# A minibinder against translation initiation factor IF-3

A tryptophan sits on a helix of the target, beside a short strand whose backbone edge is open to pairing. Farther along, the helix bristles with lysine and arginine. The target is translation initiation factor IF-3 from Candidatus Dojkabacteria, possibly one domain of it, and the binder has 87 residues. Structures and outcomes alike are computed, with nothing measured at the bench.

Target: MMVVSEEGQLGVLDKETALAKAREAGLDLVLINPQADPPVAKIVSWSKFKYEQTKKRKSQKANKSEVKEMWFKPFIEDGDLQHKLEQIKEFLKKGNKVKVTVRAKGRSPRDKMQEVMNKVIEQLAEVGEPEGLNKFEGRNIATYIKPKH

Starting binder: GEEEEEEEEEEEAFRNFRKMIRAALKFLGDESASSSVERGKSSNFDFFIRIREEDGKYLFDFSIISDDGPVEFLFSEEELREVAAAL

Computed backbone of the complex, before any changes:
């Protein structure tokens, strides 16, 4: 596993060596990215780490719960579509959640509104993914797109 | 609506739980548990595992950092394997 500390990277260590180093430091061995290859572990105080991660998540949620909203017309021209997609990509790269709304005007067909939504989701696939199913808000259709990574 | 959101959250929590179990089994050297579902999946959950050794056996403290604070579990090696067998 790759082992790091607050003082720097210790390198790839086996589990027995990693535990021994944590014990020598009077700290804990915490898997912070167990899905990586190799898995990433940190030598840190468990209680301090949990507190900092809880605090970080609340701060990130406040940032990401500042939801940016982008509106699309059902028959949006491609130039306008690409401009809005670039803005959404920037928001997603900054860690903001984006509410994408296809705004009905008059008797816009729901199939066309869904086509625009699907096109938006498809073109954002590398930087974001939909948080759930499309939702109708009155005559509008909306979904939330969360950042990847 | 709300029922759909609750179902989605429930599925995500179950996936997180499976991922935690698999990560701990991978640490123990169980490679069959490490090969599954993967990386192509974006996740908006955080989980962390403290690994302890007591009397020559490993203990696993799981922490899922949620909107309501951390949700914590403690598993022994035996409990971990029992839960994994039920999955």
């Amino acid at each position: 596993m790759m082992v790091v500390s607050e003082e720097g990277q210790l390198g790839v260590l086996d589990k027995e060596t990693a535990l021994a180093k944590a014990r020598e430091a009077g700290l804990d061995l915490v898997l912070i990215n167990p899905q990586a290859d190799p898995p990433v572990a940190k030598i840190v105080s468990w209680s301090k780490f949990k507190y900092e991660q809880t605090k970080k998540r609340k701060s990130q949620k406040a940032n990401k719960s500042e939801v940016k909203e982008m509106w699309f017309k059902p028959f949006i021209e491609d130039g306008d579509l690409q401009h809005k997609l670039e803005q959404i990509k920037e928001f997603l790269k900054k860690g903001n959640k984006v509410k994408v709304t296809v705004r009905a005007k008059g008797r816009s067909p729901r199939d066309k509104m869904q086509e625009v939504m699907n096109k938006v989701i498809e073109q954002l696939a590398e930087v974001g993914e939909p948080e759930g199913l499309n939702k109708f808000e009155g005559r509008n259709i909306a979904t939330y797109i969360k950042p990847k990574h | 609506g709300e029922e759909e959101e609750e179902e989605e959250e429930e599925e995500e929590a179950f996936r997180n739980f499976r991922k935690m179990i698999r990560a701990a089994l991978k640490f123990l050297g169980d490679e069959s548990a490490s090969s599954s579902v993967e990386r192509g999946k974006s996740s908006n959950f955080d989980f962390f595992i403290r690994i302890r050794e007591e009397d020559g056996k490993y203990l696993f403290d799981f922490s899922i950092i949620s909107d309501d604070g951390p949700v914590e579990f403690l598993f022994s090696e035996e409990e971990l394997r029992e839960v994994a067998a039920a999955l």

Initially, the binder's first strand pairs with target L29 and L31, its sheet covers the helix bearing target W46, and its first helix reaches target M1, K15 and P34. Every mutation is in the binder, and each design is compared with the incumbent, the best so far.

## K26V, F47Y, Y58E and G69L

Binder F47 rests on target P34 and Y58 on target L19, while K26 and G69 only graze the target. The design is predicted to bind worse.

Y47 adds a hydrogen bond to target Q35, and E58 trades the L19 contact for a salt bridge with target K15. However, the binder shifts and F27 loses its backbone hydrogen bond to K15. The new polar contacts may not repay these losses.

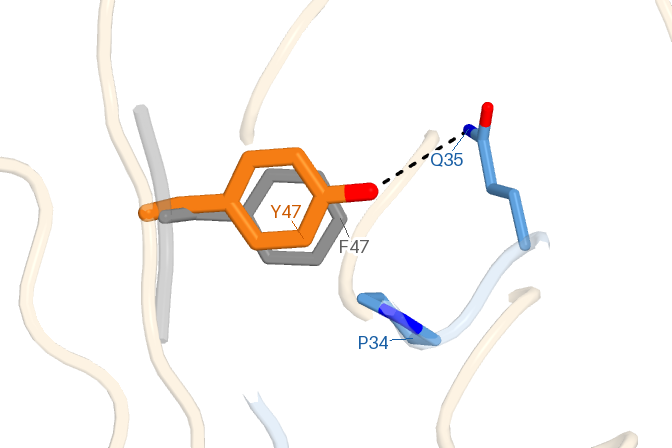
F47Y beside target P34 and Q35, with the old side chain gray, the new one orange and target residues blue. Throughout, dashed lines are the polar contacts of just the one model drawn; the text counts only contacts that most of the models share.

## E4W, F27W, F47P and L74H

Binder F27 lies against target M1 and K15, F47 touches target P34, and E4 and L74 make no lasting contact. The result is a predicted gain, and this design becomes the incumbent.

In a shifted pose, W27 keeps the old contacts and also reaches target L31, while P47 still meets P34. The larger indole plausibly covers this nonpolar patch more fully, though its share of the gain is not isolated.

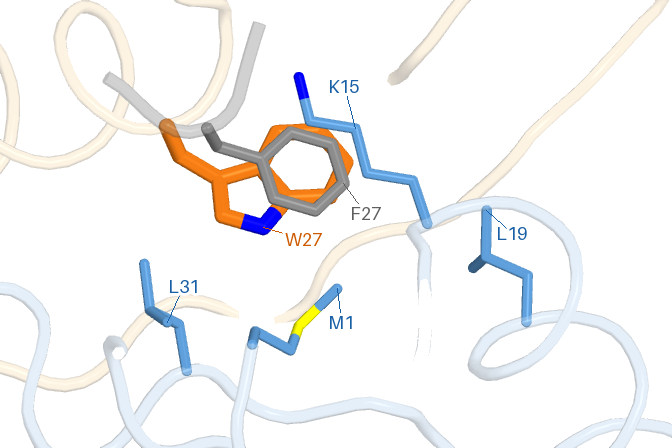
F27W with target M1, K15, L19 and L31.

## W4H, E8R, I65V and E72D

Binder I65 touches target Q53, T54 and R57, and E72 forms a salt bridge with target K50. W4 and E8 lie off the interface. Predicted binding is about the same, so the incumbent stays.

V65 retains the same partners, and D72 keeps the bridge with less packing. Both positions apparently tolerate a shorter side chain of the same character.

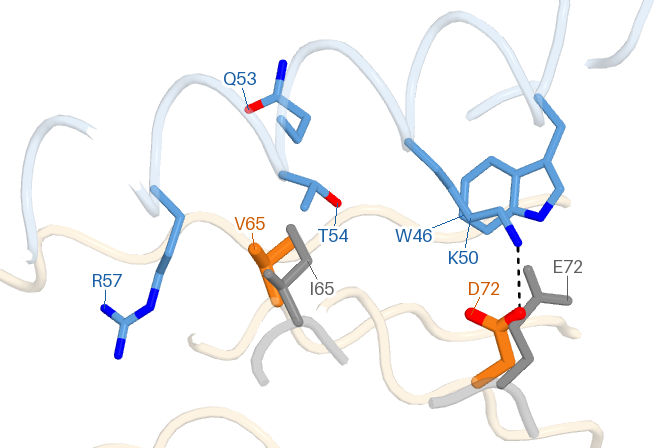
I65V and E72D with target W46, K50, Q53, T54 and R57.

## E5Y, F45N, R52E and P70F

Binder R52 brushes target L19 and P70 brushes target T54, while E5 and F45 have no steady partner. This design comes out behind in the prediction.

Y5 now meets target E69, N45 hydrogen-bonds to target R57, F70 leans on target K50, and E52 makes no lasting contact. These mostly added contacts do not explain the loss.

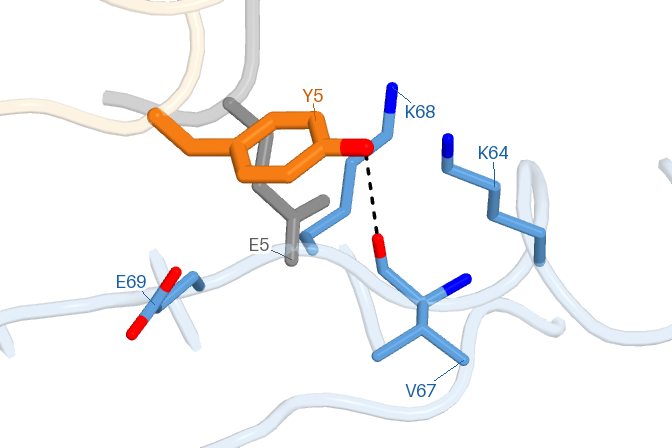
E5Y near target K64, V67, K68 and E69, with the old binder laid onto the new pose.

## K19I, N44R, S63A and D67E

In the incumbent, K19 has no steady contact, N44 grazes target Q60, S63 touches target W46 and K50, and D67 pairs with target K61. The variant is a better predicted binder, and all its mutations carry forward.

I19 settles against target Q35, and A63 stays on W46. E67 keeps the salt bridge and also lies along target R57 and K61. R44 only skims R57, but binder S43 gains a backbone hydrogen bond to it and binder D46 a salt bridge. Fuller engagement of this basic stretch is a likely contributor.

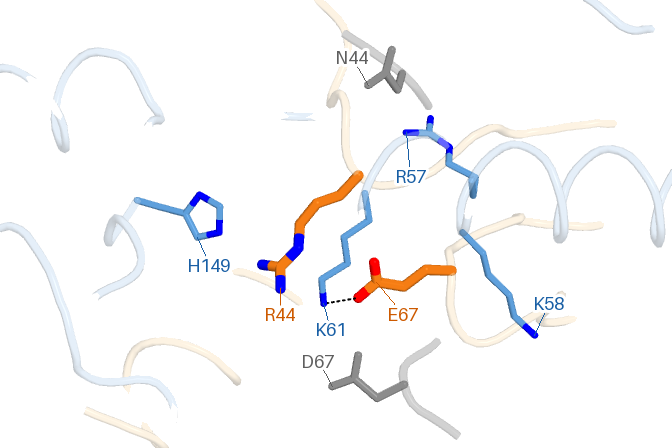
D67E and N44R near target R57, K58 and K61, with the old binder laid onto the new pose.

## E38P, S43P, F48Y and E82A

Binder F48 nestles among target I32, W46, F49 and Q53. S43 makes its backbone bond to target R57, E38 skims target Q35, and E82 is off the interface. The prediction is essentially unchanged, and the incumbent stands.

Y48 keeps the ring's contacts and adds a hydrogen bond to Q53, while P43 preserves the backbone bond. The pocket seems to accept either ring, with no evident reward for the hydroxyl.

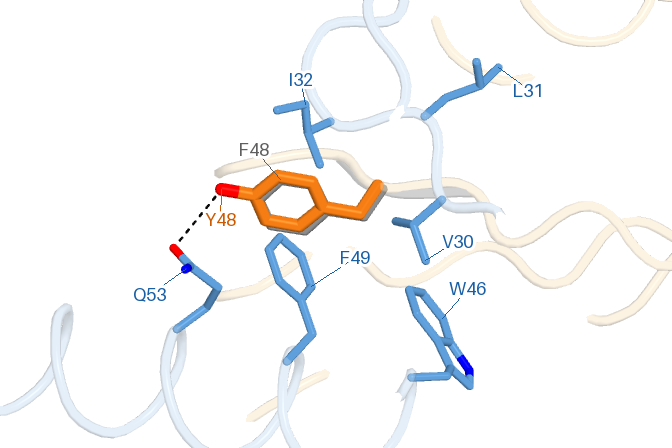
F48Y among target I32, W46, F49 and Q53.

## E5A, K26E, I65N and E67F

Binder I65 lies against target K50, Q53 and T54, and E67 pairs with target K61. K26 grazes target A36 and D37, and E5 has no partner. Together the mutations are expected to hurt.

The binder shifts, and N65 touches only target R57. F67 still contacts K61 but cannot form a salt bridge, and binder S43 loses its bond to R57. A polar amide may be a poor substitute for isoleucine against this helix.

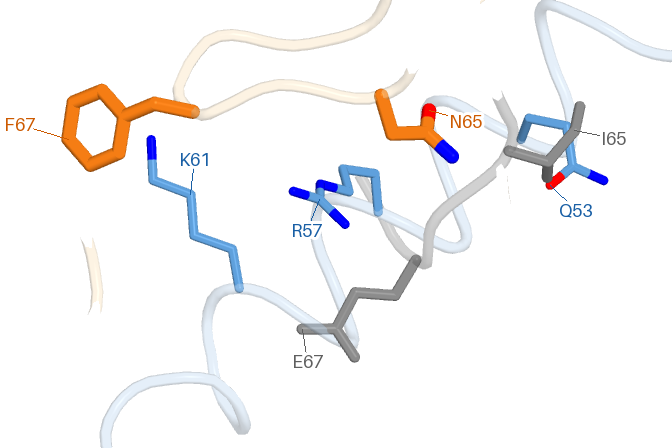
E67F and I65N with target Q53, R57 and K61, the old binder laid onto the new pose.

## F45M, D46S, Y58R and E67F

Binder D46 and E67 form salt bridges with target R57 and K61 respectively. F45 brushes R57, and Y58 rests on target L19. This design draws level in the prediction and is not kept.

M45 and S46 hydrogen-bond to R57, and F67 lies along R57 and K61. R58 pairs with target E16 but sits near the like charge of target K15. New contacts, including binder W4 with target K73 and R103, may offset the lost bridges. E67F evidently need not bring a loss, which casts more suspicion on I65N in the previous design.

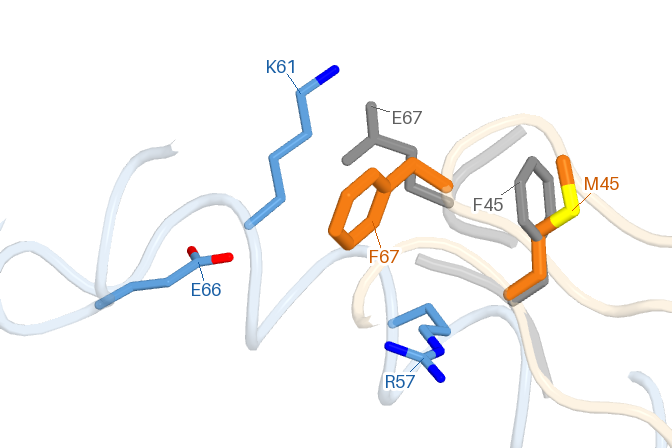
E67F and F45M near target R57, K61 and E66, with the old binder laid onto the new pose.

## L28Q, I49E and I65R

Binder I49 pairs backbone to backbone with target L31 and touches its side chain. I65 lies on the target helix, and L28 grazes target K15. The predicted loss is large, and the binder no longer finds a reliable placement.

Glutamate at 49 would put a charge against a leucine, and arginine at 65 would approach an already basic helix. Either could be responsible, as could L28Q.

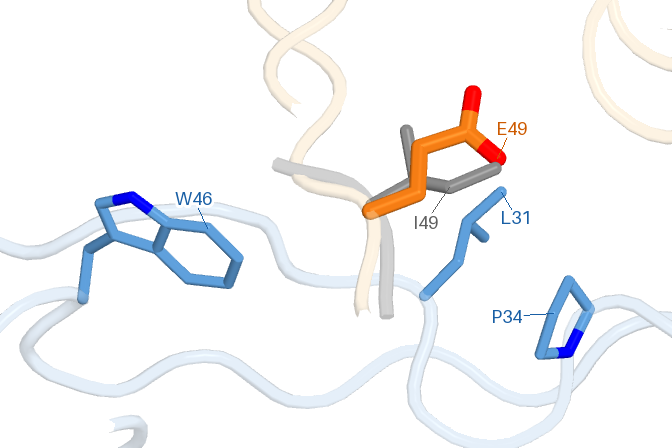
I49E near target L31, P34 and W46, with the variant laid onto the earlier design's pose.

## S43Q, R50I, D61M and E72P

Binder R50 pairs with target D28 and, like D61, lies against target W46. S43 bonds to target R57, and E72 pairs with target K50. The variant is predicted to bind far worse, with no trustworthy arrangement of the complex.

Isoleucine cannot reproduce arginine's combination of a salt bridge and a flat charged group beside a tryptophan. Proline at 72 also removes a charge and may distort the binder's third strand, so the cause remains shared or uncertain.

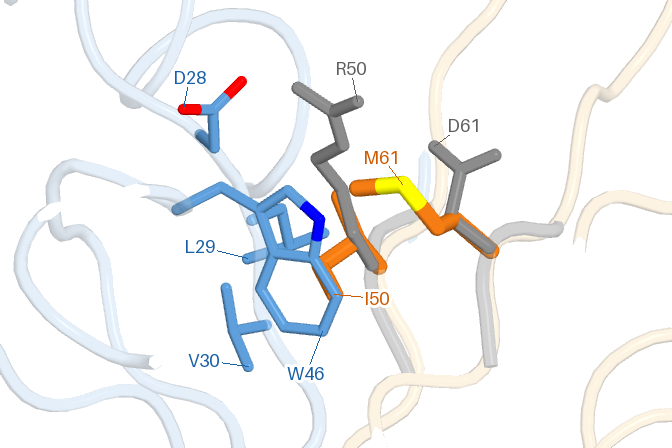
R50I and D61M near target D28 and W46, with the variant laid onto the earlier design's pose.

## W4N, A23Y, I49V and E72Q

Binder A23 touches target P34, I49 pairs with target L31, and E72 with target K50; W4 has no steady partner. Predicted binding holds about even, leaving the incumbent in place.

The pose shifts as Y23 spreads over target L31, N33, P34 and P39 and hydrogen-bonds to the backbone of target V40. V49 preserves the strand pairing, and Q72 hydrogen-bonds to K50. Valine seems adequate at 49, and the wider footprint brings no net benefit.

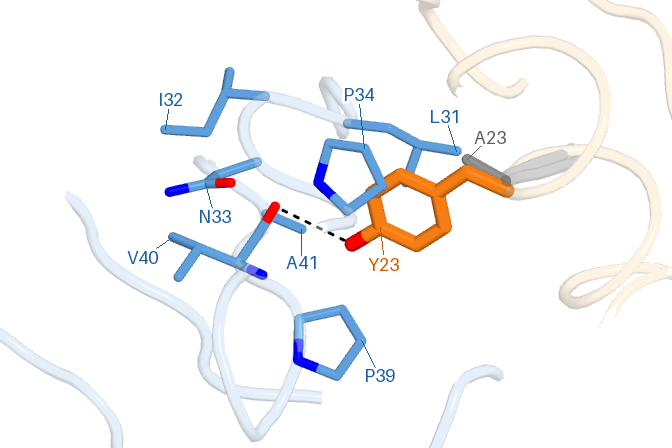
A23Y with target L31, N33, P34, P39 and V40, the old binder laid onto the new pose.

## E5L, I51M and A63L

Binder I51 pairs with the backbone of target L29 and touches target L31. A63 meets target W46, and E5 has no partner. The design is neither ahead nor behind in the prediction, and is set aside.

M51 keeps the pairing and contacts both leucines, L63 reaches target K50, and L5 finds target W71. But the binder shifts, losing the bond from its W27 to target K15 and the bridge from its E67 to target K61. These changes may cancel.

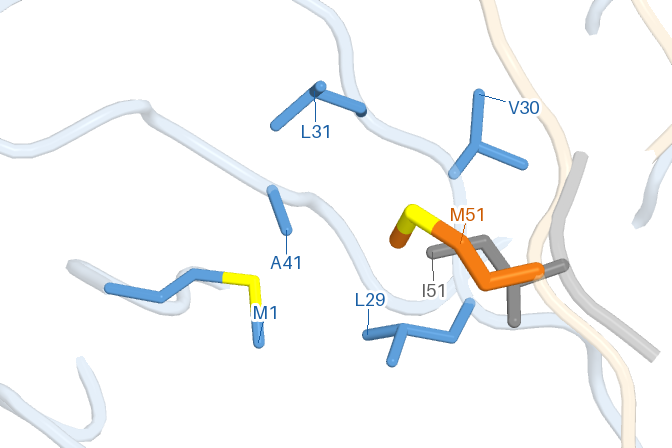
I51M near target M1, L29 and L31, with the old binder laid onto the new pose.

## S43E, I64L and I65V

Binder S43 holds target R57 by a backbone bond, I65 touches target K50, Q53 and T54, and I64 makes no steady contact. The combination is expected to help, and becomes the incumbent.

E43 keeps the backbone bond, V65 stays on Q53 and T54, and L64 remains off the interface. Elsewhere, binder W27 gains target L29 and binder P47 regains target P34. An acid near the basic helix or subtly better seating could explain the gain; I65V alone is doubtful, having appeared earlier in a design that drew level.

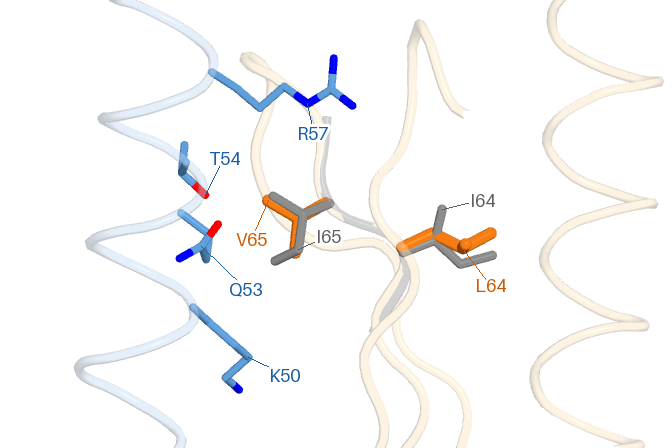
I65V and I64L with target K50, Q53, T54 and R57.

## R44W, R50K, I51Q and V65L

Binder R50 engages target D28 and W46, and I51 engages target L29 and L31. V65 lies on target Q53 and T54, and R44 skims target R57. The design falls far behind in the prediction, with no dependable binding position.

Lysine keeps the charge at 50 but lacks arginine's flat guanidinium, and glutamine brings a polar group to the leucine patch. Both are plausible causes, though neither is tested alone.

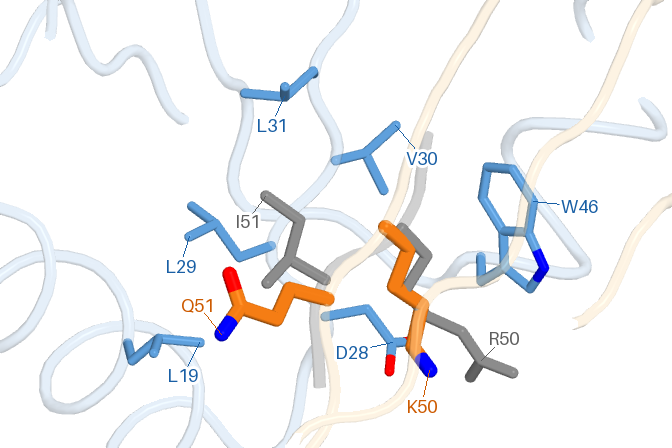
R50K and I51Q near target D28, L29, L31 and W46, with the variant laid onto the earlier design's pose.

## E43A, F48L, I51G and S66D

Binder F48 fills the pocket beside target W46 and F49, and I51 covers target L31. E43 bonds to target R57, which S66 grazes. This is a much poorer predicted binder, and its placement is unresolved.

Leucine gives up the aromatic ring, while glycine removes a side chain and tends to loosen a strand. Together they probably undermine the center of the interface.

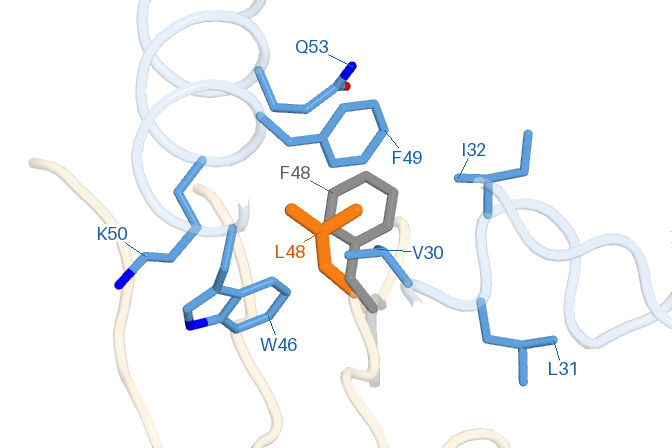
F48L among target I32, W46, F49 and Q53.

## A23N, W27L, F45D and V65L

Binder W27 spans target M1, K15, L19 and L29. A23 touches target P34, V65 touches target Q53 and T54, and F45 brushes target R57. A large predicted loss follows.

L27 reaches only target M1 and L31, without the backbone bond to K15, and N23 moves to target P39. D45 pairs with target K56 and L65 adds R57, but binder E43 and D46 lose their bonds to R57. Shrinking the tryptophan is a likely cause, although V65L has now appeared in two large losses.

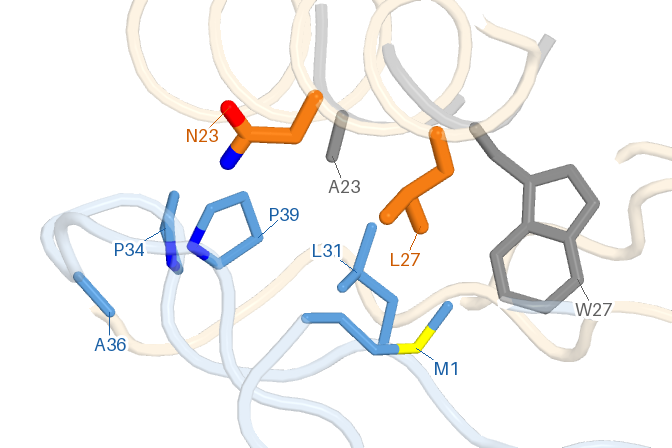
W27L and A23N near target M1, L31, P34 and P39, with the old binder laid onto the new pose.

## The final design

The best design is the one made by S43E, I64L and I65V. It also carries E4W, K19I, F27W, N44R, F47P, S63A, D67E and L74H, and is predicted to bind far better than the start, with a confidently modelled interface.

Final binder: GEEWEEEEEEEEAFRNFRIMIRAALKWLGDESASSSVERGKSERFDPFIRIREEDGKYLFDFALVSEDGPVEFHFSEEELREVAAAL

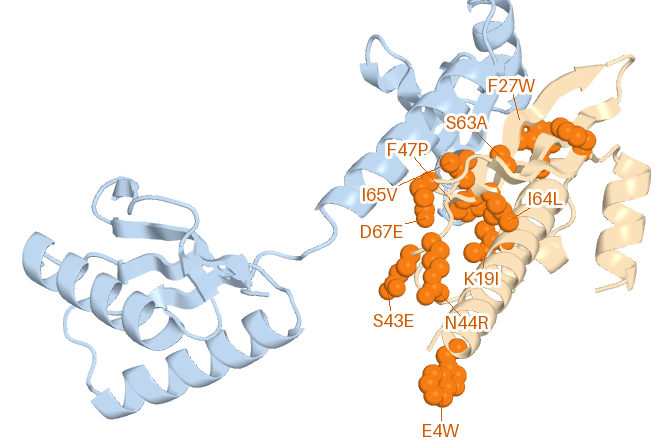
The whole final complex, with the target pale blue, the binder pale orange and side chains that differ from the start as orange spheres.

## What this target wants

The predictions favor a binder strand paired with target L29 and L31, with nonpolar side chains at binder positions 49 (isoleucine or valine) and 51 (isoleucine or methionine). Around target W46, they favor phenylalanine or tyrosine at binder 48 and arginine at binder 50, which also pairs with target D28.

On one flank, they favor tryptophan at binder 27 over target M1, K15, L19 and L29, with nonpolar residues at binder 19, 23 and 47 against target P34. On the other, they favor valine or isoleucine at binder 65, and acids at binder 46, 67 and 72 facing target R57, K61 and K50, although these salt bridges appear replaceable.

Designs fare worse in prediction when they put polar residues at binder 49, 51 or 65, glycine at 51 or leucine at 65, replace R50, or lose the ring at 27 or 48. Because mutations come in groups, these warnings are inferences. Extra contacts at the rim do not reliably improve predicted binding, so the paired strand and its neighboring rings come first.